# Substitutions in a nanobody designed against a flavin reductase-like protein

Target, a flavin reductase-like domain-containing protein from Actinomycetota: MITTLEARRERLAGSPSVDQTSFREAMAALPAGVTIVTTRDGDGRPRGFTASSVTSLSLDPPLILVCVAKQSSMHPVLVEGGSFAVNVLACGQEPLASRFATRCADRFAGGEFTLDEDGPPLLRGAVCQIRCERHALIDGGDHSILVGRVVDTATSEGDPLVYAGRAFHRLTPSAS

Starting nanobody (VHH): EVQLVESGGGLVQAGGSLRLSCVASGIDFELGWIAWYRQPPGNERDWVATIVGGDTYYADSVKGRFTVSRDNAKNTLYLQMNSLEPEDTATYYCWDFENEIWGQGTLVTVSS

This is the structural model for those sequences.
């Protein structure tokens, strides 16, 4: 038994990693909600980025995680920061997803966000707003895993924006 | 090696048209989320237009004047720019969401 487990571990440890193209193709097949993660930098300025690498992690305590590329201009902001929000986009908010997909001109001037001085910007019209305090930051290769302890949520009716198969989708409920 | 190469920029008078191209190598534009951004002189990059799957999205400043499209057989993204205004003067970049890469940019100058 111990010898069999050791052999299985050695076999798995010796396996080569999949190539990057194949890995990206597989991840594209995995449906994900489209979010904008928001926070404030050390000067109190609103910052944010579009993320689809978000998932629940724990119920007790209530934890969520977000994967953030170490090369991202948001990474140092999130490493230093304490609070952030995950804003789940609704169908119709695709232009916002594009605006926040990478660093560009100030994206918060349009009034789409509630800019409460005590917390991270919150997206008006989002399907869900998830407010977090930073719980942990874990090394994940070329990304860091930002773990947030959920301190508040607000949910509204709406069709969440989904990214899958390299396209945007809306969910259609099963026929009743 | 993954690369995006923009072309088609140049000098044009106000009211004129240009078509920009972005050719991808090392990736498949059927990746789905590809966009045009522009950087006006002395300013930060702004979002211009996006194509995701078969859907297109535009910044308010270019709606009705610009059209984004792609030719999957040629692995090329296009930006057709009509009714150009001096405010459209910028270096135009294509960007791929999945690979998080930029092209080198192509300069568009719109003279009044």
């Amino acid at each position: 038994m111990i010898t069999t487990l050791e052999a299985r571990r050695e076999r798995l440890a010796g396996s080569p990693s999949v190539d990057q193209t194949s890995f990206r193709e597989a991840m594209a097949a995995l449906p994900a909600g489209v979010t904008i993660v928001t926070t404030r930098d050390g000067d109190g300025r609103p910052r944010g980025f579009t993320a689809s690498s978000v998932t629940s992690l724990s119920l007790d305590p209530p934890l969520i995680l977000v994967c953030v590329a170490k090369q991202s201009s948001m990474h140092p902001v999130l490493v230093e920061g304490g609070s952030f929000a995950v804003n789940v986009l609704a169908c119709g908010q695709e232009p916002l997803a594009s605006r926040f997909a990478t660093r560009c001109a100030d994206r918060f001037a349009g009034g789409e966000f509630t800019l409460d001085e005590d917390g991270p910007p919150l997206l008006r019209g989002a399907v869900c707003q998830i407010r977090c305090e930073r719980h942990a930051l874990i090394d994940g290769g070329d990304h860091s895993i930002l773990v947030g302890r959920v301190v508040d949520t607000a949910t509204s009716e709406g069709d969440p924006l989904v990214y899958a198969g390299r396209a945007f989708h809306r969910l259609t409920p099963s026929a009743s | 090696e993954v690369q995006l190469v923009e072309s088609g920029g140049g000098l044009v008078q106000a009211g004129g048209s240009l078509r920009l191209s972005c050719v991808a190598s090392g990736i498949d534009f059927e990746l789905g989320w590809i966009a045009w951004y522009r950087q006006p002189p002395g300013n930060e990059r702004d979002w211009v237009a996006t194509i995701v799957g078969g859907d297109t999205y535009y910044a308010d400043s270019v709606k009705g004047r610009f059209t984004v499209s792609r030719d999957n057989a040629k692995n090329t993204l296009y930006l057709q720019m009509n009714s150009l205004e001096p405010e459209d003067t910028a270096t135009y970049y294509c960007w791929d969401f999945e690979n998080e890469i930029w092209g080198q940019g192509t300069l568009v100058t719109v003279s009044s």

The site includes a target helix carrying Glu94, Pro95, Ser98 and Ala101, the following loop through Ala105, and a patch formed by Tyr163, Arg166, Ala167 and Phe168. Target Arg24 contributes from another helix. The binder meets this surface with its three complementarity-determining regions (CDRs) and with framework residues, including Tyr37, Arg45 and Trp47. Numbering is sequential along each chain and follows no antibody scheme.

All structures and outcomes here are computed predictions, with no laboratory measurement behind them. Each candidate is compared with its parent, the best design up to that point.

## 1. Trp33 to His and Gly53 to Leu

Changing Trp33 to His in CDR1 and Gly53 to Leu in CDR2 is expected to reduce affinity greatly. In the parent, Trp33 rests against target Ala97, Ala101, Tyr163 and Phe168, while Gly53 grazes target Arg166 and Ala167. The candidate cannot be placed reliably on the target. Histidine offers less hydrophobic surface and leucine may crowd the interface, but their effects cannot be separated.

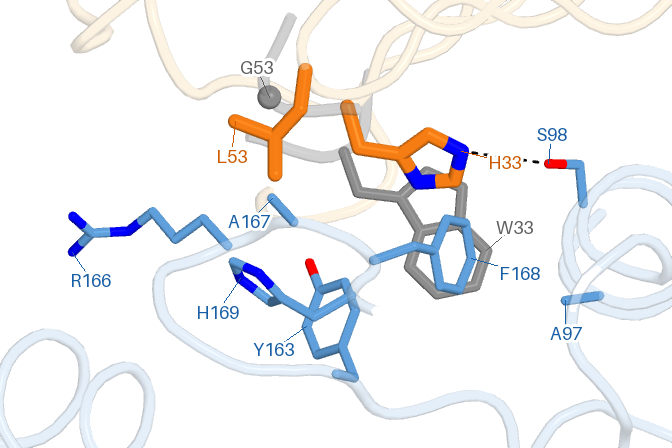
Trp33 to His and Gly53 to Leu, with old side chains in gray, new ones in orange and target residues, including Tyr163, Arg166 and Phe168, in blue. Dashes in these pictures mark polar contacts in a single prediction; a bond that most other predictions lack is treated as absent in the text.

## 2. Asp55 to Glu and Tyr57 to Lys

A large loss of affinity is predicted for Asp55 to Glu with Tyr57 to Lys, both in CDR2. Asp55 has no consistent partner, whereas Tyr57 lies against target Glu94, Pro95 and Phe168. No dependable binding orientation emerges for the candidate. Removal of the aromatic ring is the likelier cause, although this pair alone does not establish that.

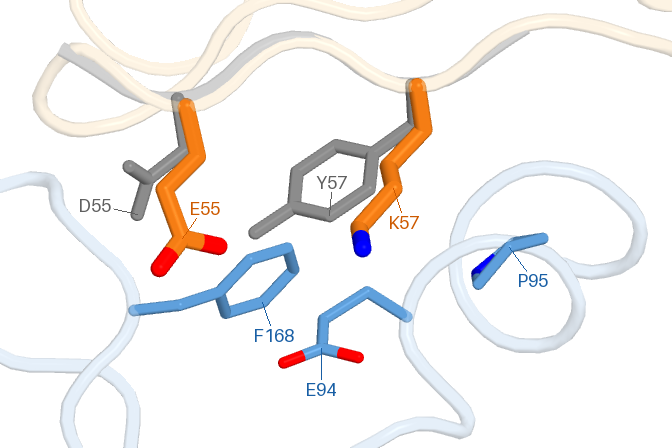
Asp55 to Glu and Tyr57 to Lys, overlaid on the parent's pose beside target Glu94, Pro95 and Phe168.

## 3. Gly32 to Asp and Trp33 to Phe

The CDR1 substitutions Gly32 to Asp and Trp33 to Phe are expected to reduce affinity. Asp32 forms a salt bridge with target Arg166, which glycine only brushes. Phe33 keeps the contacts with target Ala101, Tyr163 and Phe168 but misses Ala97. Binder Glu98 and Asn99 also lose their packing against target Tyr163 and Arg24, respectively. The new charge pair apparently fails to offset the lost packing, though either substitution could be responsible.

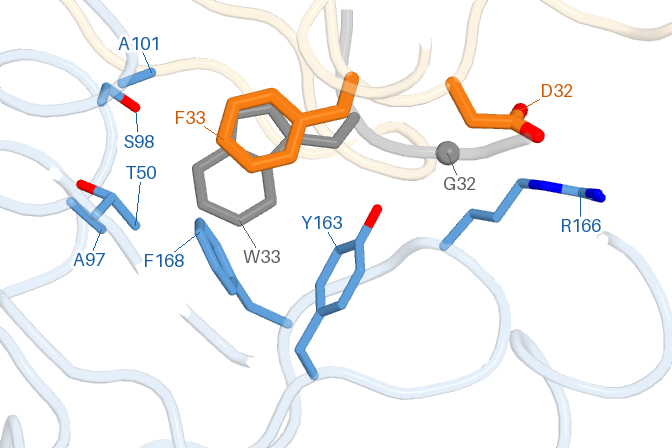
Gly32 to Asp and Trp33 to Phe, with target Ala97, Ala101, Tyr163, Arg166 and Phe168.

## 4. Leu31 to Ile

Leu31 to Ile, in CDR1, is expected to leave affinity essentially unchanged. Isoleucine settles against target Arg166, which leucine scarcely reaches. Moving the side-chain branch thus adds contact without evident benefit, and the starting design remains the parent.

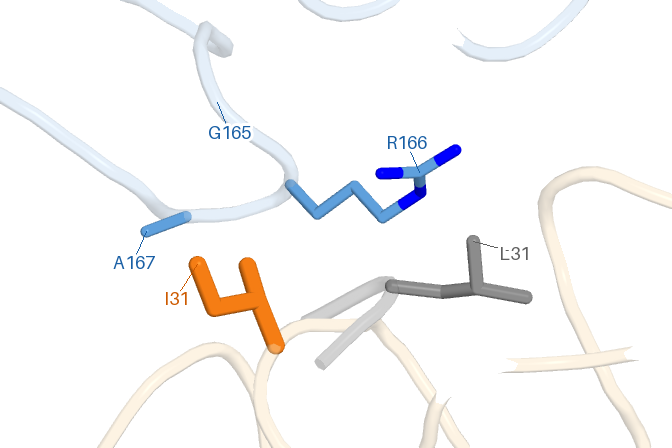
Leu31 to Ile beside target Gly165, Arg166 and Ala167.

## 5. Phe97 to Trp and Glu98 to Asp

Together, Phe97 to Trp and Glu98 to Asp in CDR3 are expected to enhance affinity. Phe97 contacts target Tyr163, and the larger indole extends this to target Thr50 and Ala101. Asp98, though shorter than glutamate, preserves both the hydrogen bond and the packing with Tyr163. A backbone hydrogen bond also appears between binder Gly32 and target Arg166.

Broader aromatic coverage is a plausible explanation, but this comparison tests only the pair. Both substitutions are carried forward.

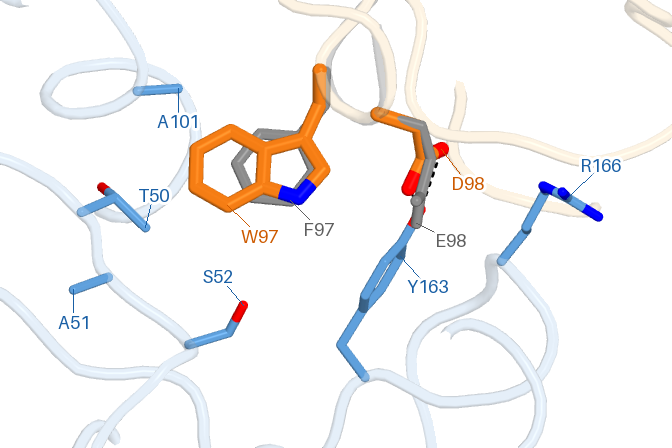
Phe97 to Trp and Glu98 to Asp, with target Thr50, Ala101, Tyr163 and Arg166.

## 6. Val52 to Ala

Predicted affinity rises with Val52 to Ala in CDR2. Valine touches target Tyr163, Ala167 and Phe168, of which alanine retains only Phe168. Relative to the parent, however, binder Trp33 gains packing against target Ala101 and a hydrogen bond from its backbone to Tyr163, while the bond between binder Gly32 and target Arg166 disappears.

The smaller side chain may let Trp33 seat more favorably, so that trimming one residue improves the fit of another. This candidate becomes the parent.

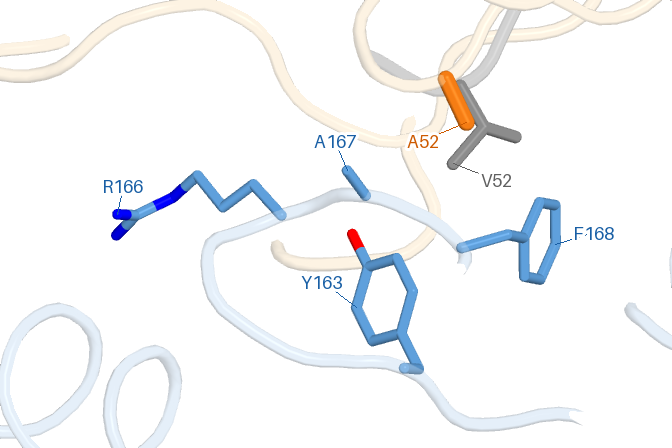
Val52 to Ala beside target Tyr163, Arg166, Ala167 and Phe168.

## 7. Asp28 to Thr and Glu30 to Gly

Asp28 to Thr combined with Glu30 to Gly, in CDR1, is expected to reduce affinity sharply. Both acids are peripheral, with Asp28 skimming target Thr21 and Glu25, and Glu30 skimming target Arg166. Neither replacement holds a contact. Binder Trp33 picks up target Ser98 but loses its backbone hydrogen bond to Tyr163, and binder Trp95 loses its contact with target Thr102. The effect therefore seems to spread beyond the substituted positions.

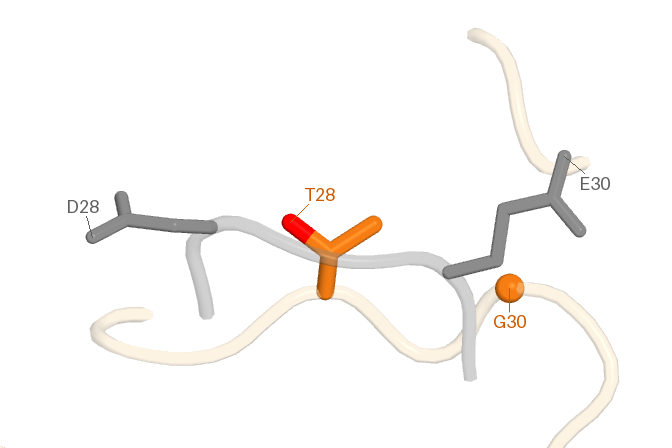
Asp28 to Thr and Glu30 to Gly, with the parent overlaid on the new pose and no target residue near enough to draw.

## 8. Glu30 to Gly

On its own, Glu30 to Gly is also expected to reduce affinity greatly, so it is sufficient for a loss like the preceding one. The slight contact with target Arg166 vanishes. Binder Gly32 and Trp33 form backbone hydrogen bonds with Arg166, but Trp33 gives up its bond to target Tyr163. Binder Tyr57 also loses target Phe168, and binder Asn99 loses its hydrogen bond to target Arg24.

Glycine may loosen CDR1, and it removes a negative charge near an arginine. Either effect could make a residue with little direct contact important.

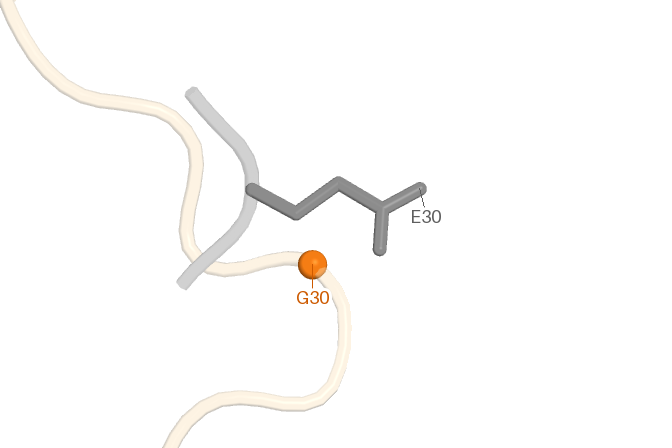
Glu30 to Gly, with no target residue close enough to be shown.

## 9. Tyr57 to Lys

Tyr57 to Lys alone brings a steep fall in expected affinity. Lysine still reaches target Glu94, but forms no salt bridge and loses the tyrosine's contacts with Pro95 and Phe168. A flat ring probably suits these nonpolar surfaces much better than a flexible, charged chain. This substitution could by itself account for the outcome of candidate 2.

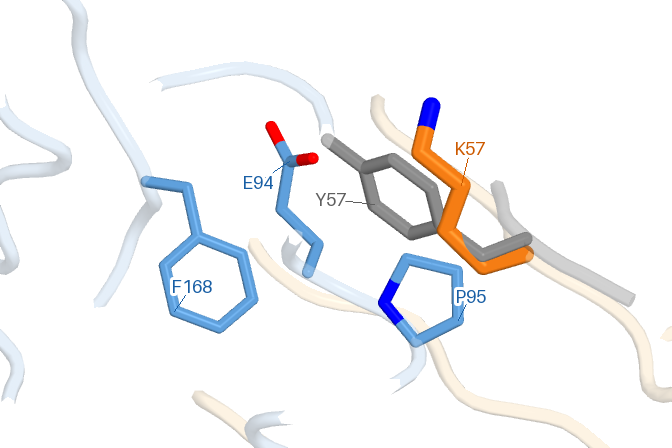
Tyr57 to Lys beside target Glu94, Pro95 and Phe168.

## 10. Trp97 to Phe

Reverting Trp97 to Phe, with Asp98 retained, is expected to reduce affinity. The smaller ring holds target Ala101 and Tyr163 but no longer reaches target Thr50, and binder Trp33 loses its backbone hydrogen bond to Tyr163. New salt bridges, from binder Glu44 to target Arg103 and from binder Asp98 to target Arg166, do not compensate. The reversion isolates a contribution from tryptophan, which stays in the parent.

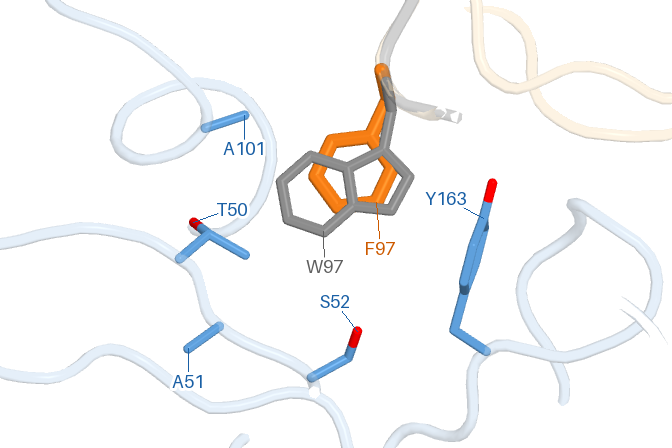
Trp97 to Phe, with target Thr50, Ala51, Ser52, Ala101 and Tyr163.

## 11. Gly53 to Ala

Weaker binding is predicted for Gly53 to Ala in CDR2. Both residues make only glancing contact with target Arg166 and Ala167, so the contacts do not explain the result. The loop may need the small size or backbone freedom of glycine, which would also fit the outcome with leucine in candidate 1.

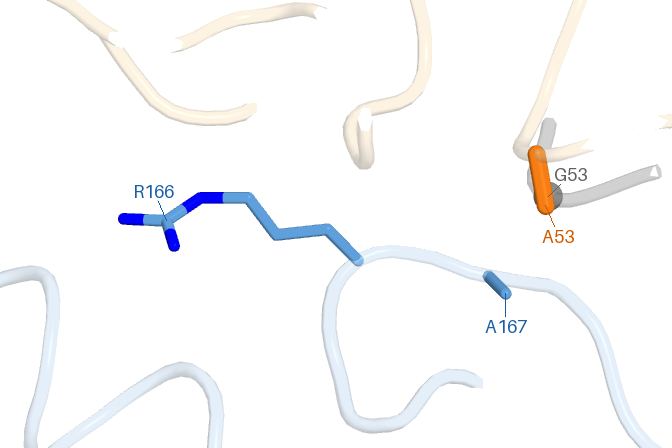
Gly53 to Ala beside target Arg166 and Ala167.

## 12. Asp28 to Ile and Asn99 to Glu

Expected affinity holds roughly level with Asp28 to Ile in CDR1 and Asn99 to Glu in CDR3. Ile28 drops the marginal contacts with target Thr21 and Glu25. Glu99 stays against target Arg24, exchanging asparagine's hydrogen bond for a salt bridge. The substitutions may each be neutral or may offset one another, and neither is kept.

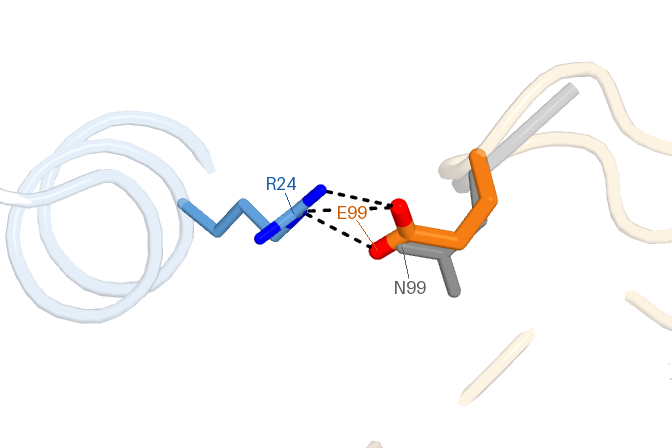
Asn99 to Glu beside target Arg24.

## 13. Phe29 to Gln and Trp95 to Thr

Phe29 to Gln in CDR1, paired with Trp95 to Thr in CDR3, is expected to have little effect on affinity. Phe29 lies against target Thr21 and Arg166, whereas glutamine keeps only Arg166 and adds a hydrogen bond to it. Thr95 loses the tryptophan's contacts with target Ala101 and Thr102, and binder Trp33 also loses Ala101. The new bond may balance the lost packing, or that packing may contribute little. The parent is retained.

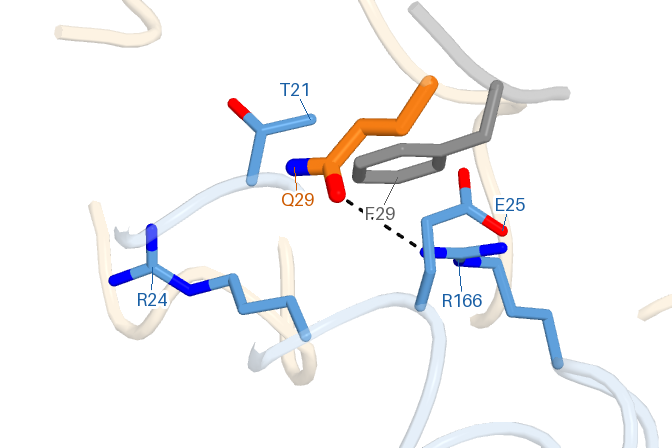
Phe29 to Gln, with target Thr21, Arg24, Glu25 and Arg166.

## 14. Gly32 to Glu

Gly32 to Glu, in CDR1, is expected to reduce affinity severely. The parent's glycine sits just within reach of target Tyr163 and Arg166, and with glutamate no reliable complex is obtained. Although a nearby arginine might favor an acid, this position may lack room for a side chain or need a conformation accessible to glycine. The loss with Asp32 in candidate 3 is consistent with that reading.

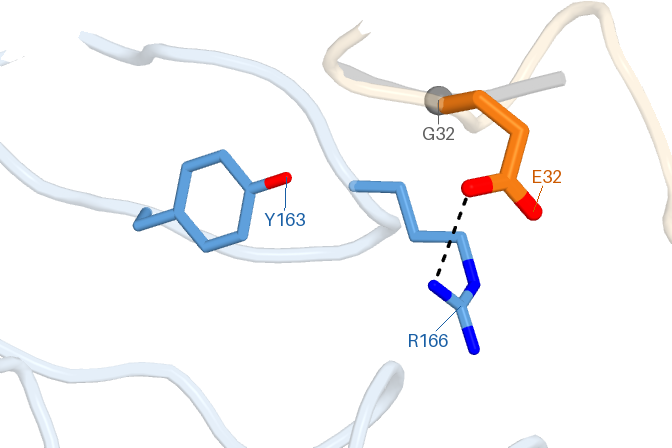
Gly32 to Glu beside target Tyr163 and Arg166.

## 15. Ala52 to Asp

With Ala52 to Asp, predicted affinity drops far below that of the parent. Alanine contacts target Phe168, while aspartate merely brushes target Ser98. Binder Tyr57 also loses Phe168, and binder Glu44 loses target Ala105. Both alanine and valine can lie against this aromatic patch, whereas a carboxylate probably pays too much to shed its water there.

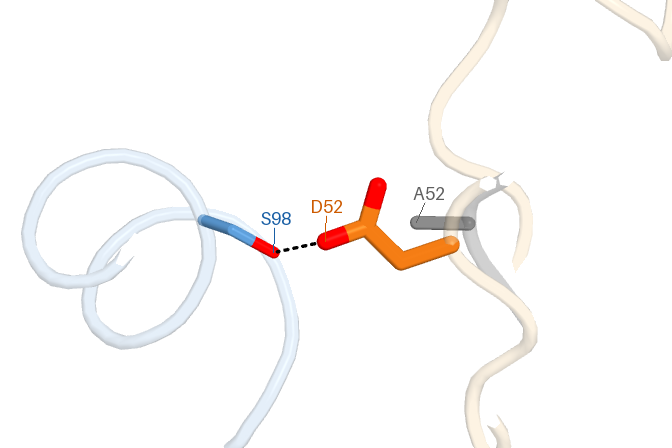
Ala52 to Asp near target Ser98, with the parent overlaid on the new pose.

## 16. Tyr57 to Lys and Asp98 to Ile

Combining Tyr57 to Lys in CDR2 with Asp98 to Ile in CDR3 is expected to reduce affinity greatly. In the parent, Tyr57 covers target Glu94, Pro95 and Phe168, and Asp98 hydrogen-bonds to target Tyr163, which an isoleucine side chain cannot do. The candidate's placement is too uncertain to assign contacts. Because Lys57 alone is strongly unfavorable, the cost of Ile98 remains unknown.

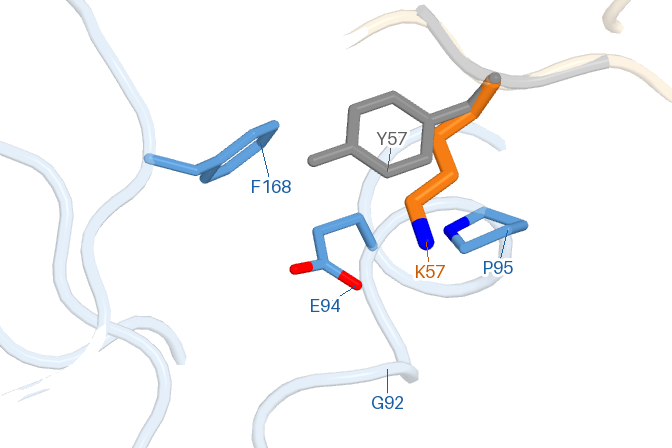
Tyr57 to Lys, overlaid on the parent's pose near target Glu94, Pro95 and Phe168.

## Final design and preferences of the target

The best design overall is candidate 6, which carries Val52 to Ala, Phe97 to Trp and Glu98 to Asp. Its interface is modelled with confidence, and its expected affinity is far above that of the starting nanobody.

Final sequence: EVQLVESGGGLVQAGGSLRLSCVASGIDFELGWIAWYRQPPGNERDWVATIAGGDTYYADSVKGRFTVSRDNAKNTLYLQMNSLEPEDTATYYCWDWDNEIWGQGTLVTVSS

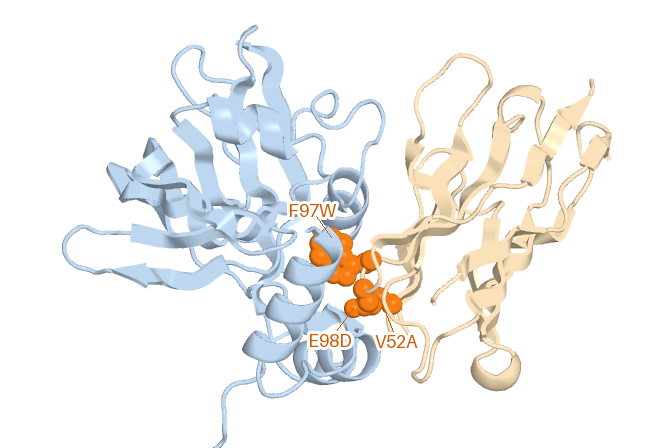
The whole final complex, with the target in pale blue, the binder in pale orange and side chains that differ from the start as orange spheres.

The predictions favor large aromatic side chains across the target's helix and its Tyr163 and Phe168 patch. Binder Trp33 spans both surfaces, Tyr57 covers target Pro95 and Phe168, and Trp97 extends from target Tyr163 to Thr50. Among these rings, binder position 52 does best with a small nonpolar residue.

Polar contacts complete the modelled interface, with binder Asp98 bonding to target Tyr163 and binder Asn99 to target Arg24. Binder Tyr37, Arg45, Trp47 and Thr50 engage the target helix and following loop, although their preferences are untested. Binder positions 28, 29, 31, 95 and 99 appear more tolerant, mostly on the evidence of paired substitutions.

In the binder, the predictions disfavor lysine at 57, aspartate at 52, a smaller ring at 97, glycine at 30 and the side chains tried in place of Gly32 and Gly53. Added salt bridges bring no net gain in the candidates that form them, so the predictions favor preserving the aromatic packing and the loop residues that appear to support it.